Minibinder designs against bacterial phosphate acetyltransferase

Target, phosphate acetyltransferase: MIKKLDQMFDALKNQDRKKLVAAWANDAHTIGAVSEAIDKGIVDGILVGDQQVIKQTCESEGIDIGKFTIMHVDSDVEAANKSVEMVANGDGDVLMKGLLSTDKYMRGILNKEYGLLPPKGILSHVTVIQNPKYHKLLVVGDVAVIPQPDLKQKVAITNYLIHAAKSLGVEKPKVAAISASEQVIADLPSSSEATILAKMSERGQIKGGIVEGPLALDLAVDKASAQVKKIDSEVAGDADCLLFPNIESGNVFYKTSTKLSDTELGAVVAGAKVPAVLSSRGDSTQTKLYSIALAALMSK

Starting binder: RIHDSPEGMNRFHRLMLANYVMNMLLDQGRTGDAEAFFDQDLSGYTEDELVALLQDWFRSHGATISEADARKAIRLYIAFR

This is the structural model for those sequences.
């Protein structure tokens, strides 16, 4: 079981090296992140982009261009399409956004021509959080992509959280479906849907983990609170995963973690045939590396 | 955080909304260009009118959408347009 984000690097060295495809790798941030991931032995790197821009960027940044496989394309939309085609066809294991707007990147992923996202596929965001106050990693979702998930979308998110936790070495992930309290409240959707998800897990309709809910956050992550409330559940106080009922609750938790505590994280978009990294200029180098490593662990 | 401009974030969420709406058609054995529906000029309509337009659009594709599901989709569209 991986309990700290930096342990992902060593775990990946014990596996066959995954191939990362960077869509429109036309900037120093993208090339630099892929270069560092190669140096850490996490992935092999395929850069899809303007070969002249990549060459000039490598020269100005002091990066050996020979570390990469380069696939020349003439535009950002062409890069998105080519990168998606490559990973859909098995020529890459991880997709990464380069100097490309999020909507163009996601449009490529959603393009039915390539089949990267199955019919009726649901894309969601999975974050793995390292908080020094918790004894293990927390896998959380959705904090960024689906504003008001319905029950079907919550089942998909739950499956993605379970998959991510298993990729971190958790044998049977414990999923807390978060609501305002542990009481079942029929006319509060976060509570009633959490109850349904927990029963679906009990009946084998959600596999590979255990879903418990509704739970307030303290009951999910704090053993003392769970004991005071006499919650008889192996999930209570020891959650591996937090399923948030809406983007507002998930985003508040995420921002509290990143802005008001000493947390580190990695994140991916899940639901397609391969995991997809959404890197940005605002992400630290460490966050980018953790996201690449998480994606590589989740890829088969 | 995705870290695009506010305009880019809205385009991203509209794309995800269109995919969600298209999946509702697929659940009923139908297809349609949900992105084209949301890309037309809808600025002159009230929320109630947009709900009716989306329900009509589903019917024109041989499908149905409840008022509640349509209103949820329209409120998300209004938030991200």
């Amino acid at each position: 079981m991986i309990k700290k984000l930096d342990q992902m690097f060593d775990a990946l060295k014990n596996q066959d090296r995954k191939k990362l495809v960077a869509a429109w790798a036309n900037d120093a941030h993208t090339i630099g992140a892929v270069s560092e991931a190669i140096d850490k032995g996490i992935v092999d790197g395929i850069l899809v982009g303007d070969q002249q821009v990549i060459k000039q960027t490598c020269e100005s940044e002091g990066i050996d261009i020979g570390k990469f496989t380069i696939m020349h394309v003439d535009s950002d939309v062409e890069a998105a399409n080519k990168s998606v085609e490559m990973v859909a066809n098995g020529d890459g294991d991880v997709l990464m956004k380069g100097l490309l707007s999020t909507d163009k990147y996601m449009r490529g992923i959603l393009n039915k021509e390539y089949g990267l996202l199955p019919p009726k596929g649901i894309l969601s965001h999975v974050t793995v959080i390292q908080n020094p106050k918790y004894h293990k990693l927390l896998v959380v979702g959705d904090v960024a992509v689906i504003p008001q998930p319905d029950l079907k979308q919550k089942v998909a998110i739950t499956n993605y959280l379970i998959h991510a936790a298993k990729s971190l070495g958790v044998e049977k992930p414990k999923v807390a479906a978060i609501s305002a309290s542990e009481q079942v409240i029929a006319d509060l959707p976060s509570s009633s849907e959490a109850t349904i998800l927990a029963k679906m897990s009990e009946r084998g309709q959600i596999k590979g983990g255990i879903v418990e809910g509704p739970l307030a956050l303290d009951l999910a992550v704090d053993k003392a609170s769970a004991q005071v409330k006499k919650i008889d559940s192996e999930v209570a106080g020891d959650a591996d995963c937090l399923l948030f009922p809406n983007i507002e609750s998930g985003n508040v938790f995420y921002k509290t973690s990143t802005k008001l505590s000493d947390t580190e994280l990695g994140a991916v978009v899940a639901g397609a045939k391969v995991p997809a990294v959404l890197s940005s200029r605002g992400d630290s180098t460490q966050t980018k590396l953790y996201s690449i490593a998480l994606a590589a662990l989740m890829s088969k | 955080r995705i870290h695009d401009s506010p305009e880019g974030m809205n385009r991203f969420h509209r794309l995800m909304l269109a995919n969600y709406v298209m999946n509702m058609l697929l659940d009923q054995g139908r297809t349609g260009d949900a992105e084209a529906f949301f890309d037309q000029d809808l600025s002159g309509y009230t929320e109630d009118e947009l709900v009716a337009l989306l329900q009509d659009w589903f019917r024109s594709h041989g499908a149905t959408i409840s008022e509640a599901d349509a209103r949820k989709a329209i409120r998300l569209y209004i938030a991200f347009r």

The site combines nonpolar target side chains (M106, L110, V145, P147) with charged ones (D103, R107, K120, D150, K152). The binder meets it mainly through helix 1, with help from its N-terminal loop and helices 2 and 4. Below, residues numbered up to 81 are the binder's, and all higher numbers are the target's.

Nothing is measured in a lab: the structures are computed, and each effect is judged from the predicted interface. Each design is made from, and compared with, the best one so far, called the reference.

1. M16I, in helix 1, is predicted to boost binding over the starting binder. Methionine rests against target L123, whereas isoleucine meets V145, which may suit a shorter, branched side chain. Nearby, H13 reaches P147 and N19 gains a hydrogen bond to the G121 backbone, while L15 shifts from M106 and L110 to D103. This design becomes the reference.

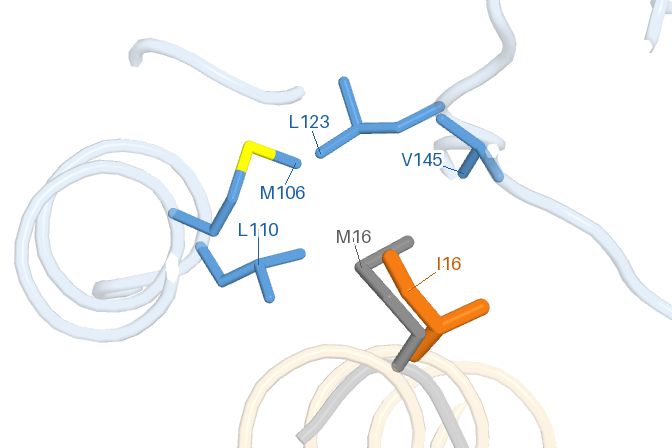
M16I, with the old side chain in gray, the new one in orange, and target M106, L110, L123 and V145 in blue. Here and below, any dashes link polar atoms that lie close in one sampled model; only those that persist from model to model count as bonds in the text.

2. With I2V in the loop and F12R and D27H in helix 1, predicted binding is far weaker. The binder cannot be placed reliably, so only the old contacts offer clues. I2 touches target S101, F12 lies against T102, M106 and V145, and D27 forms salt bridges with K120 and K152. Putting a charge on a largely nonpolar patch and removing the lysines' partner could both be costly. The reference stands.

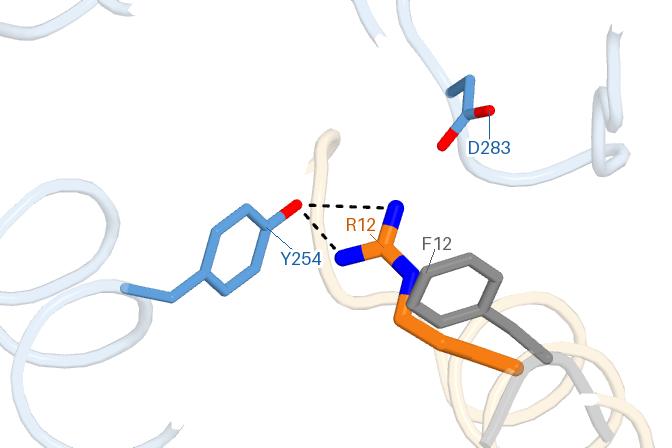
F12R, with the old binder overlaid on the new pose and target Y254 and D283 drawn.

3. The combination of R1S at the N-terminus with N19S and Y20H in helix 1 is predicted to be advantageous. The S1 backbone hydrogen-bonds to target S280, where R1 has no lasting contact, and neighboring I2 engages T102 and L278. H20 keeps the tyrosine's hydrogen bond to D150 and adds one to Q153. S19, however, only grazes L110, L117 and G121, giving up the asparagine's packing and hydrogen bond. The gains may outweigh that loss, but no swap is isolated. All three carry forward.

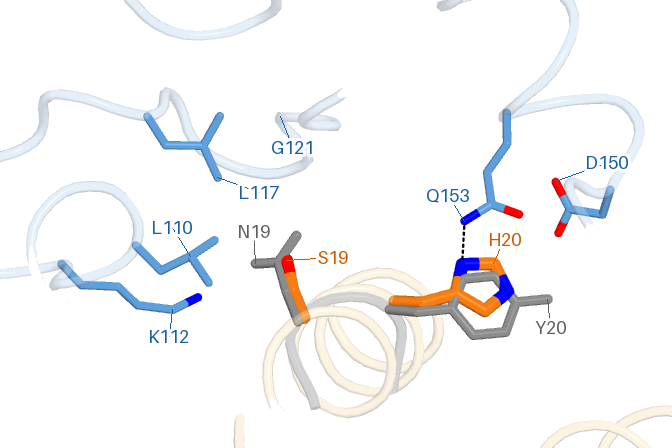
Y20H and N19S beside target L110, K112, L117, G121, D150 and Q153.

4. H20K, in helix 1, is predicted to diminish binding sharply. Histidine hydrogen-bonds to target D150 and Q153, while the lysine design has no dependable bound arrangement. Although lysine could in principle pair with D150, this spot seems to prefer a polar ring to a long, flexible cation. H20 stays.

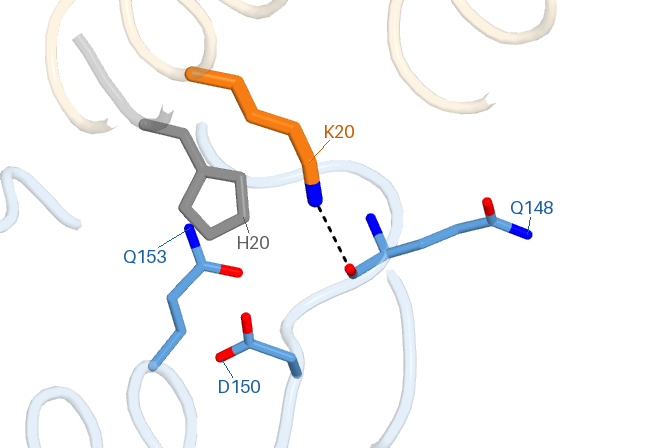
H20K with target Q148, D150 and Q153.

5. D27Q, farther along helix 1, is predicted to be severely damaging. Aspartate pairs with target K120 and K152, and with glutamine the binder's position becomes uncertain. Glutamine can still hydrogen-bond but is longer and neutral, so the lost negative charge is the likely cause. D27 is retained.

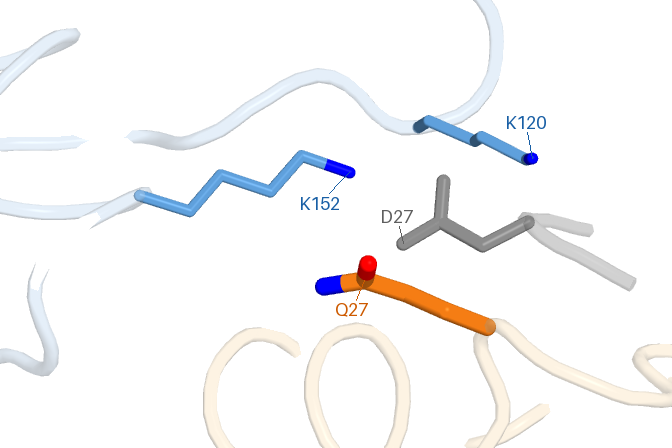
D27Q with target K120 and K152.

6. H3F in the loop, with H13Y and S19N in helix 1, makes predicted binding stronger. F3 settles against target T102, which histidine only brushes. Y13 keeps the contact with P147, extends to V145 and I247, and hydrogen-bonds to the A144 backbone, as suits a larger ring bearing a hydroxyl. The restored N19 meets L110 and hydrogen-bonds to K112 and the G121 backbone. Meanwhile D4 leaves S101, T102 and the like-charged D103. Any of these changes could contribute, and the whole design becomes the reference.

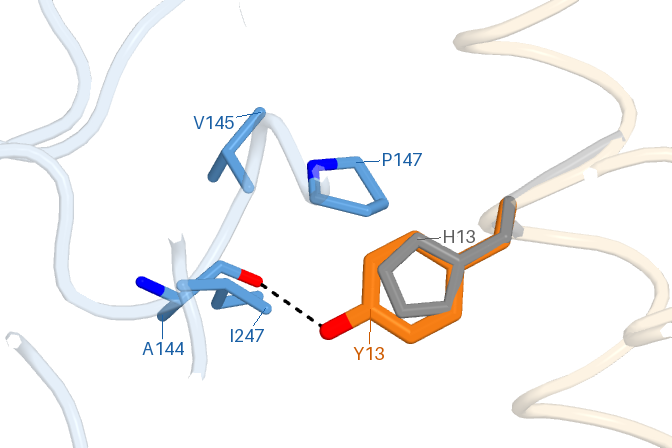
H13Y among target A144, V145, P147 and I247.

7. I2V in the loop, together with N23S and D27N in helix 1, is predicted to diminish binding greatly. V2 keeps its backbone bond to target T102 but no longer reaches L278. S23 lacks the asparagine's hydrogen bonds to the K120 and G121 backbone, and N27 touches K120 without the former salt bridges. D4 also loses R281. Design 5 makes the missing charge at 27 a plausible cause, though the other swaps may add to it. None is kept.

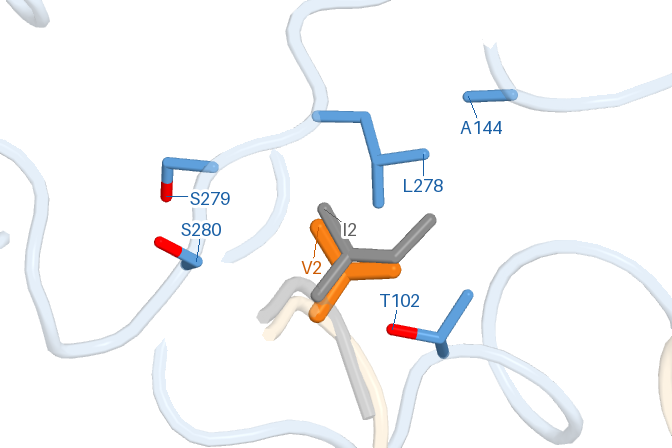
I2V near target T102, A144, L278, S279 and S280.

8. After D4T in the loop, F12V in helix 1 and K72N in helix 4, predicted binding is weaker. T4 cannot form the salt bridge to target R281. V12 still meets T102, D103 and M106 but falls short of V145, and N72 lets go of Q148. The hydrogen bonds from I2 and Y13 also disappear, so the cost may be spread across the interface. The reference is unchanged.

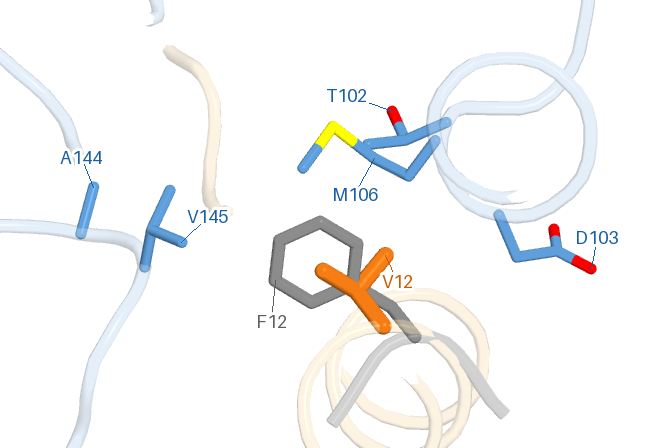
F12V with target T102, D103, M106, A144 and V145.

9. F12L, L15P and N19L, all in helix 1, are predicted to be highly damaging. No trustworthy complex emerges. In the reference, F12 covers the patch around target M106, L15 leans on R107, and N19 bonds to K112 and G121. Proline may distort the main binding helix, while leucine supplies neither the ring at 12 nor the side-chain hydrogen bonds at 19. The design is set aside.

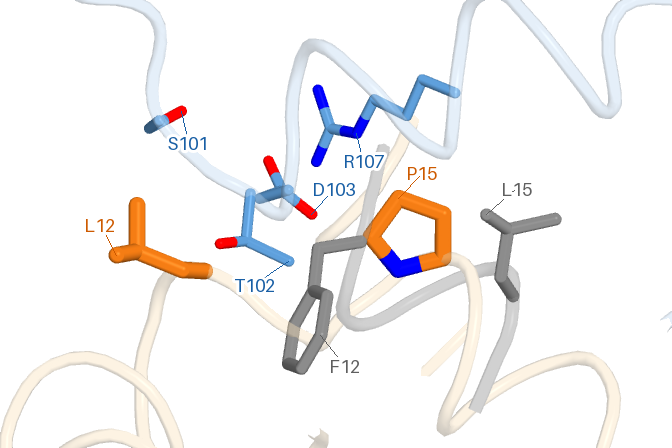
F12L and L15P, with the old binder overlaid on the new pose and target S101, T102, D103 and R107 drawn.

10. F3Y in the loop, plus F12Y and L15F in helix 1, leaves predicted binding much weaker. The swaps look mild, yet the binder has no well-defined placement. A hydroxyl at 12 may fit poorly near target M106 and V145, or the extra bulk at 3 and 15 may crowd T102 and R107. The contacts cannot settle which, and the swaps are dropped.

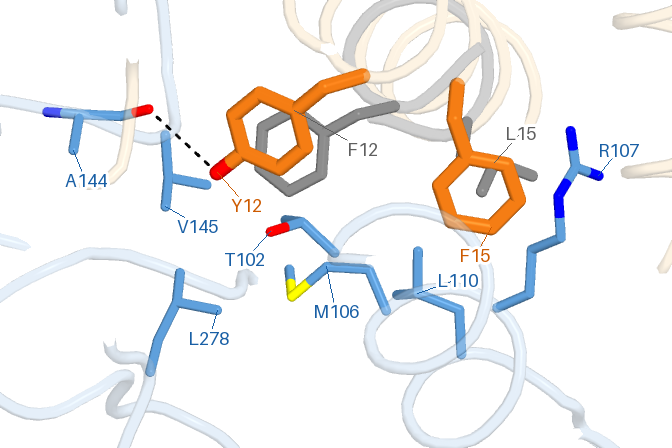
F12Y and L15F with target T102, M106, R107, L110, A144, V145 and L278.

11. R11A, in helix 1, is predicted to be tolerated, with binding about level. Alanine still touches target D103 but gives up the salt bridge, and in helix 4, L76 and F80 lose Q148 and P147. These contacts appear dispensable here, in contrast to the salt bridges of D27. With no clear gain, the reference keeps R11.

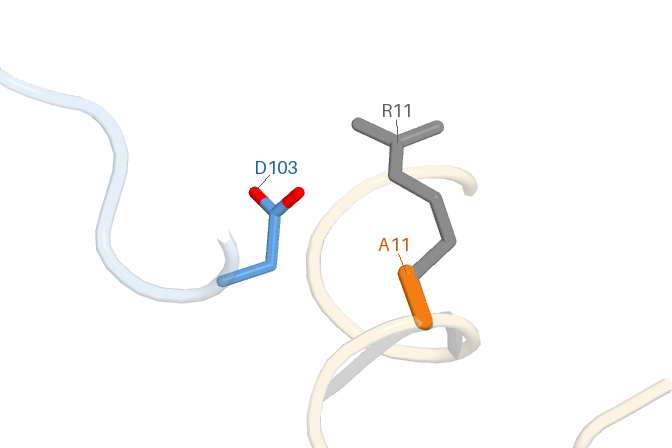
R11A beside target D103.

12. I2K and D4R in the loop, combined with R11Y in helix 1, are predicted to diminish binding steeply. K2 loses the isoleucine's hold on target T102, L278 and S280, R4 loses the pairing with R281, and F3 comes away from T102. Y11 stays against D103, trading the salt bridge for a hydrogen bond to R107. Positive charge near R281 plausibly dislodges the loop, although an effect of Y11 cannot be excluded. Nothing carries forward.

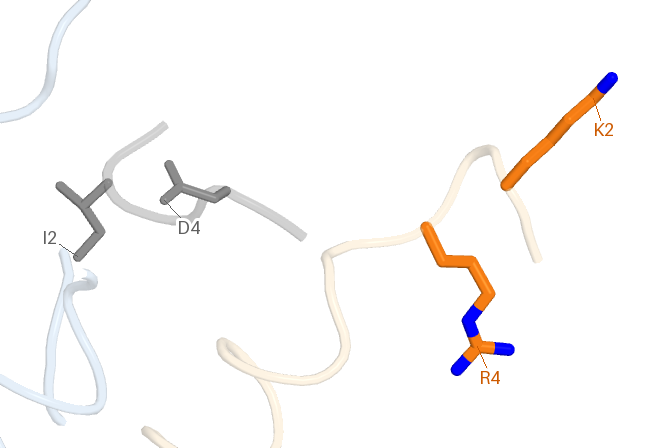
I2K and D4R, with the old binder overlaid on the new pose and no target residue drawn.

13. With F3N in the loop, F12K in helix 1 and F80L in helix 4, predicted binding is far weaker. How this design would dock is unclear. The replaced rings rest on target T102, the M106 and V145 patch, and P147, respectively. As in design 2, a charge at position 12 is a reasonable suspect, but again it comes with other swaps. The reference holds.

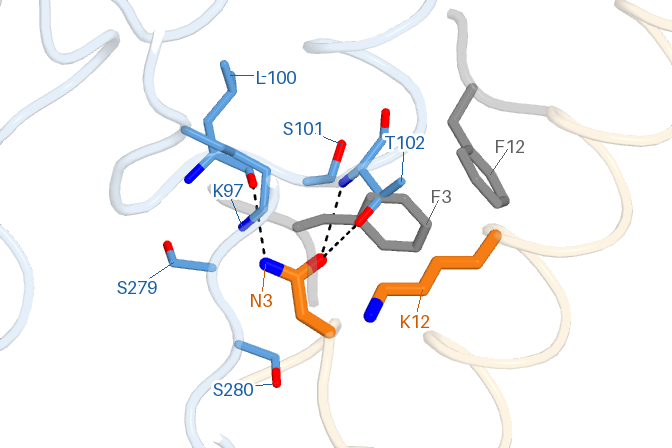
F12K and F3N, with the old binder overlaid on the new pose and target K97, L100, S101, T102, S279 and S280 drawn.

14. I2D in the loop, alongside L15I and N19Q in helix 1, is predicted to diminish binding. D2 keeps the backbone bond to target T102 and adds a hydrogen bond to S280, but loses L278. I15 touches D103 as well as R107. Q19 remains on L110 without bonding to K112 or G121, perhaps because its amide sits too far out. The losses at 2 and 19 may outweigh the new contacts, and the design is not adopted.

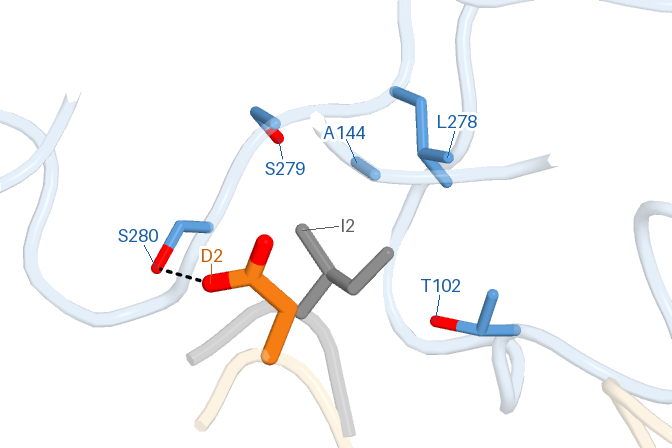
I2D near target T102, A144, L278, S279 and S280.

15. M9R, M22E and M24L, all in helix 1, leave predicted binding essentially unchanged. Positions 9 and 24 have no persistent target contact before or after. E22 forms a salt bridge with K112, which methionine only skims, and L26 gains P119, while H20 loses its bond to D150. These shifts may cancel, or each may matter little. The reference remains.

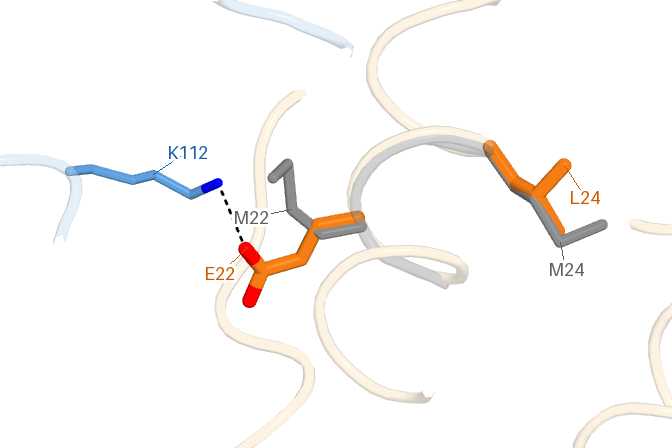
M22E and M24L with target K112.

16. D4A in the loop, with R11K and Y13N in helix 1, is predicted to be very damaging. A4 loses the salt bridge to target R281, and K11 touches D103 without pairing with it. N13 hardly reaches A144 and V145, giving up the tyrosine's packing and hydrogen bond, and I2 also detaches. Since design 11 tolerates losing the salt bridge at 11, the swaps at 4 and 13 are the likelier causes. All three are discarded.

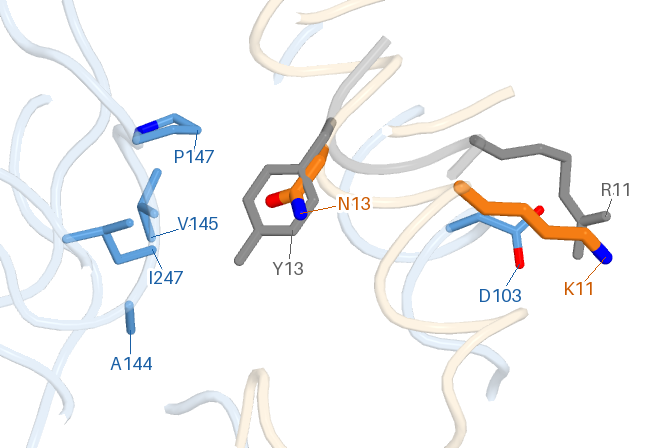
Y13N and R11K with target D103, A144, V145, P147 and I247.

Design 6 is the best overall, with a confidently modelled interface and far stronger predicted binding than the start. Its net swaps are R1S, H3F, H13Y, M16I and Y20H.

Final binder: SIFDSPEGMNRFYRLILANHVMNMLLDQGRTGDAEAFFDQDLSGYTEDELVALLQDWFRSHGATISEADARKAIRLYIAFR

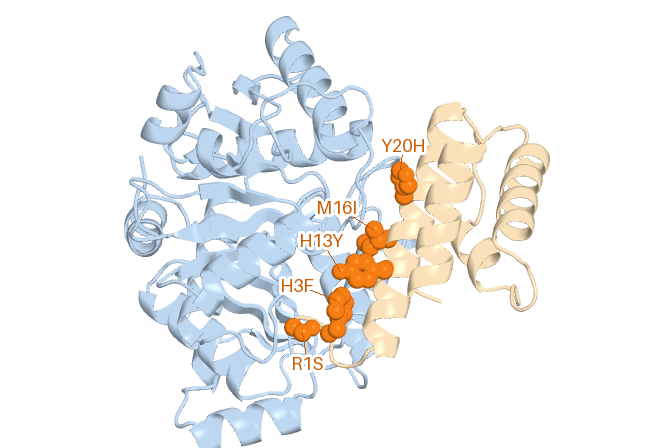
The whole final complex, with the target in pale blue, the binder in pale orange, and side chains that differ from the start as orange spheres.

The predictions favor a helix 1 that runs from nonpolar to polar to acidic along the site. Phenylalanine at 12, tyrosine at 13 and isoleucine at 16 gather around target V145, with leucine at 15 against R107. Asparagines at 19 and 23 hydrogen-bond to the target backbone around G121, histidine at 20 meets D150 and Q153, and aspartate at 27 pairs with K120 and K152. Single swaps support I16, H20 and D27, while the other preferences are inferred from grouped swaps.

In the loop, the predictions favor nonpolar side chains at 2 and 3, against target L278 and T102, and an acid at 4 facing R281. There is more freedom at 9, 22 and 24, and position 11 accepts alanine. The clearest things to avoid are a neutral residue at 27 and lysine at 20. With less certainty, the predictions also count against replacing F12, especially with a positive charge, shrinking Y13, putting proline in helix 1, and making positions 2 and 4 basic.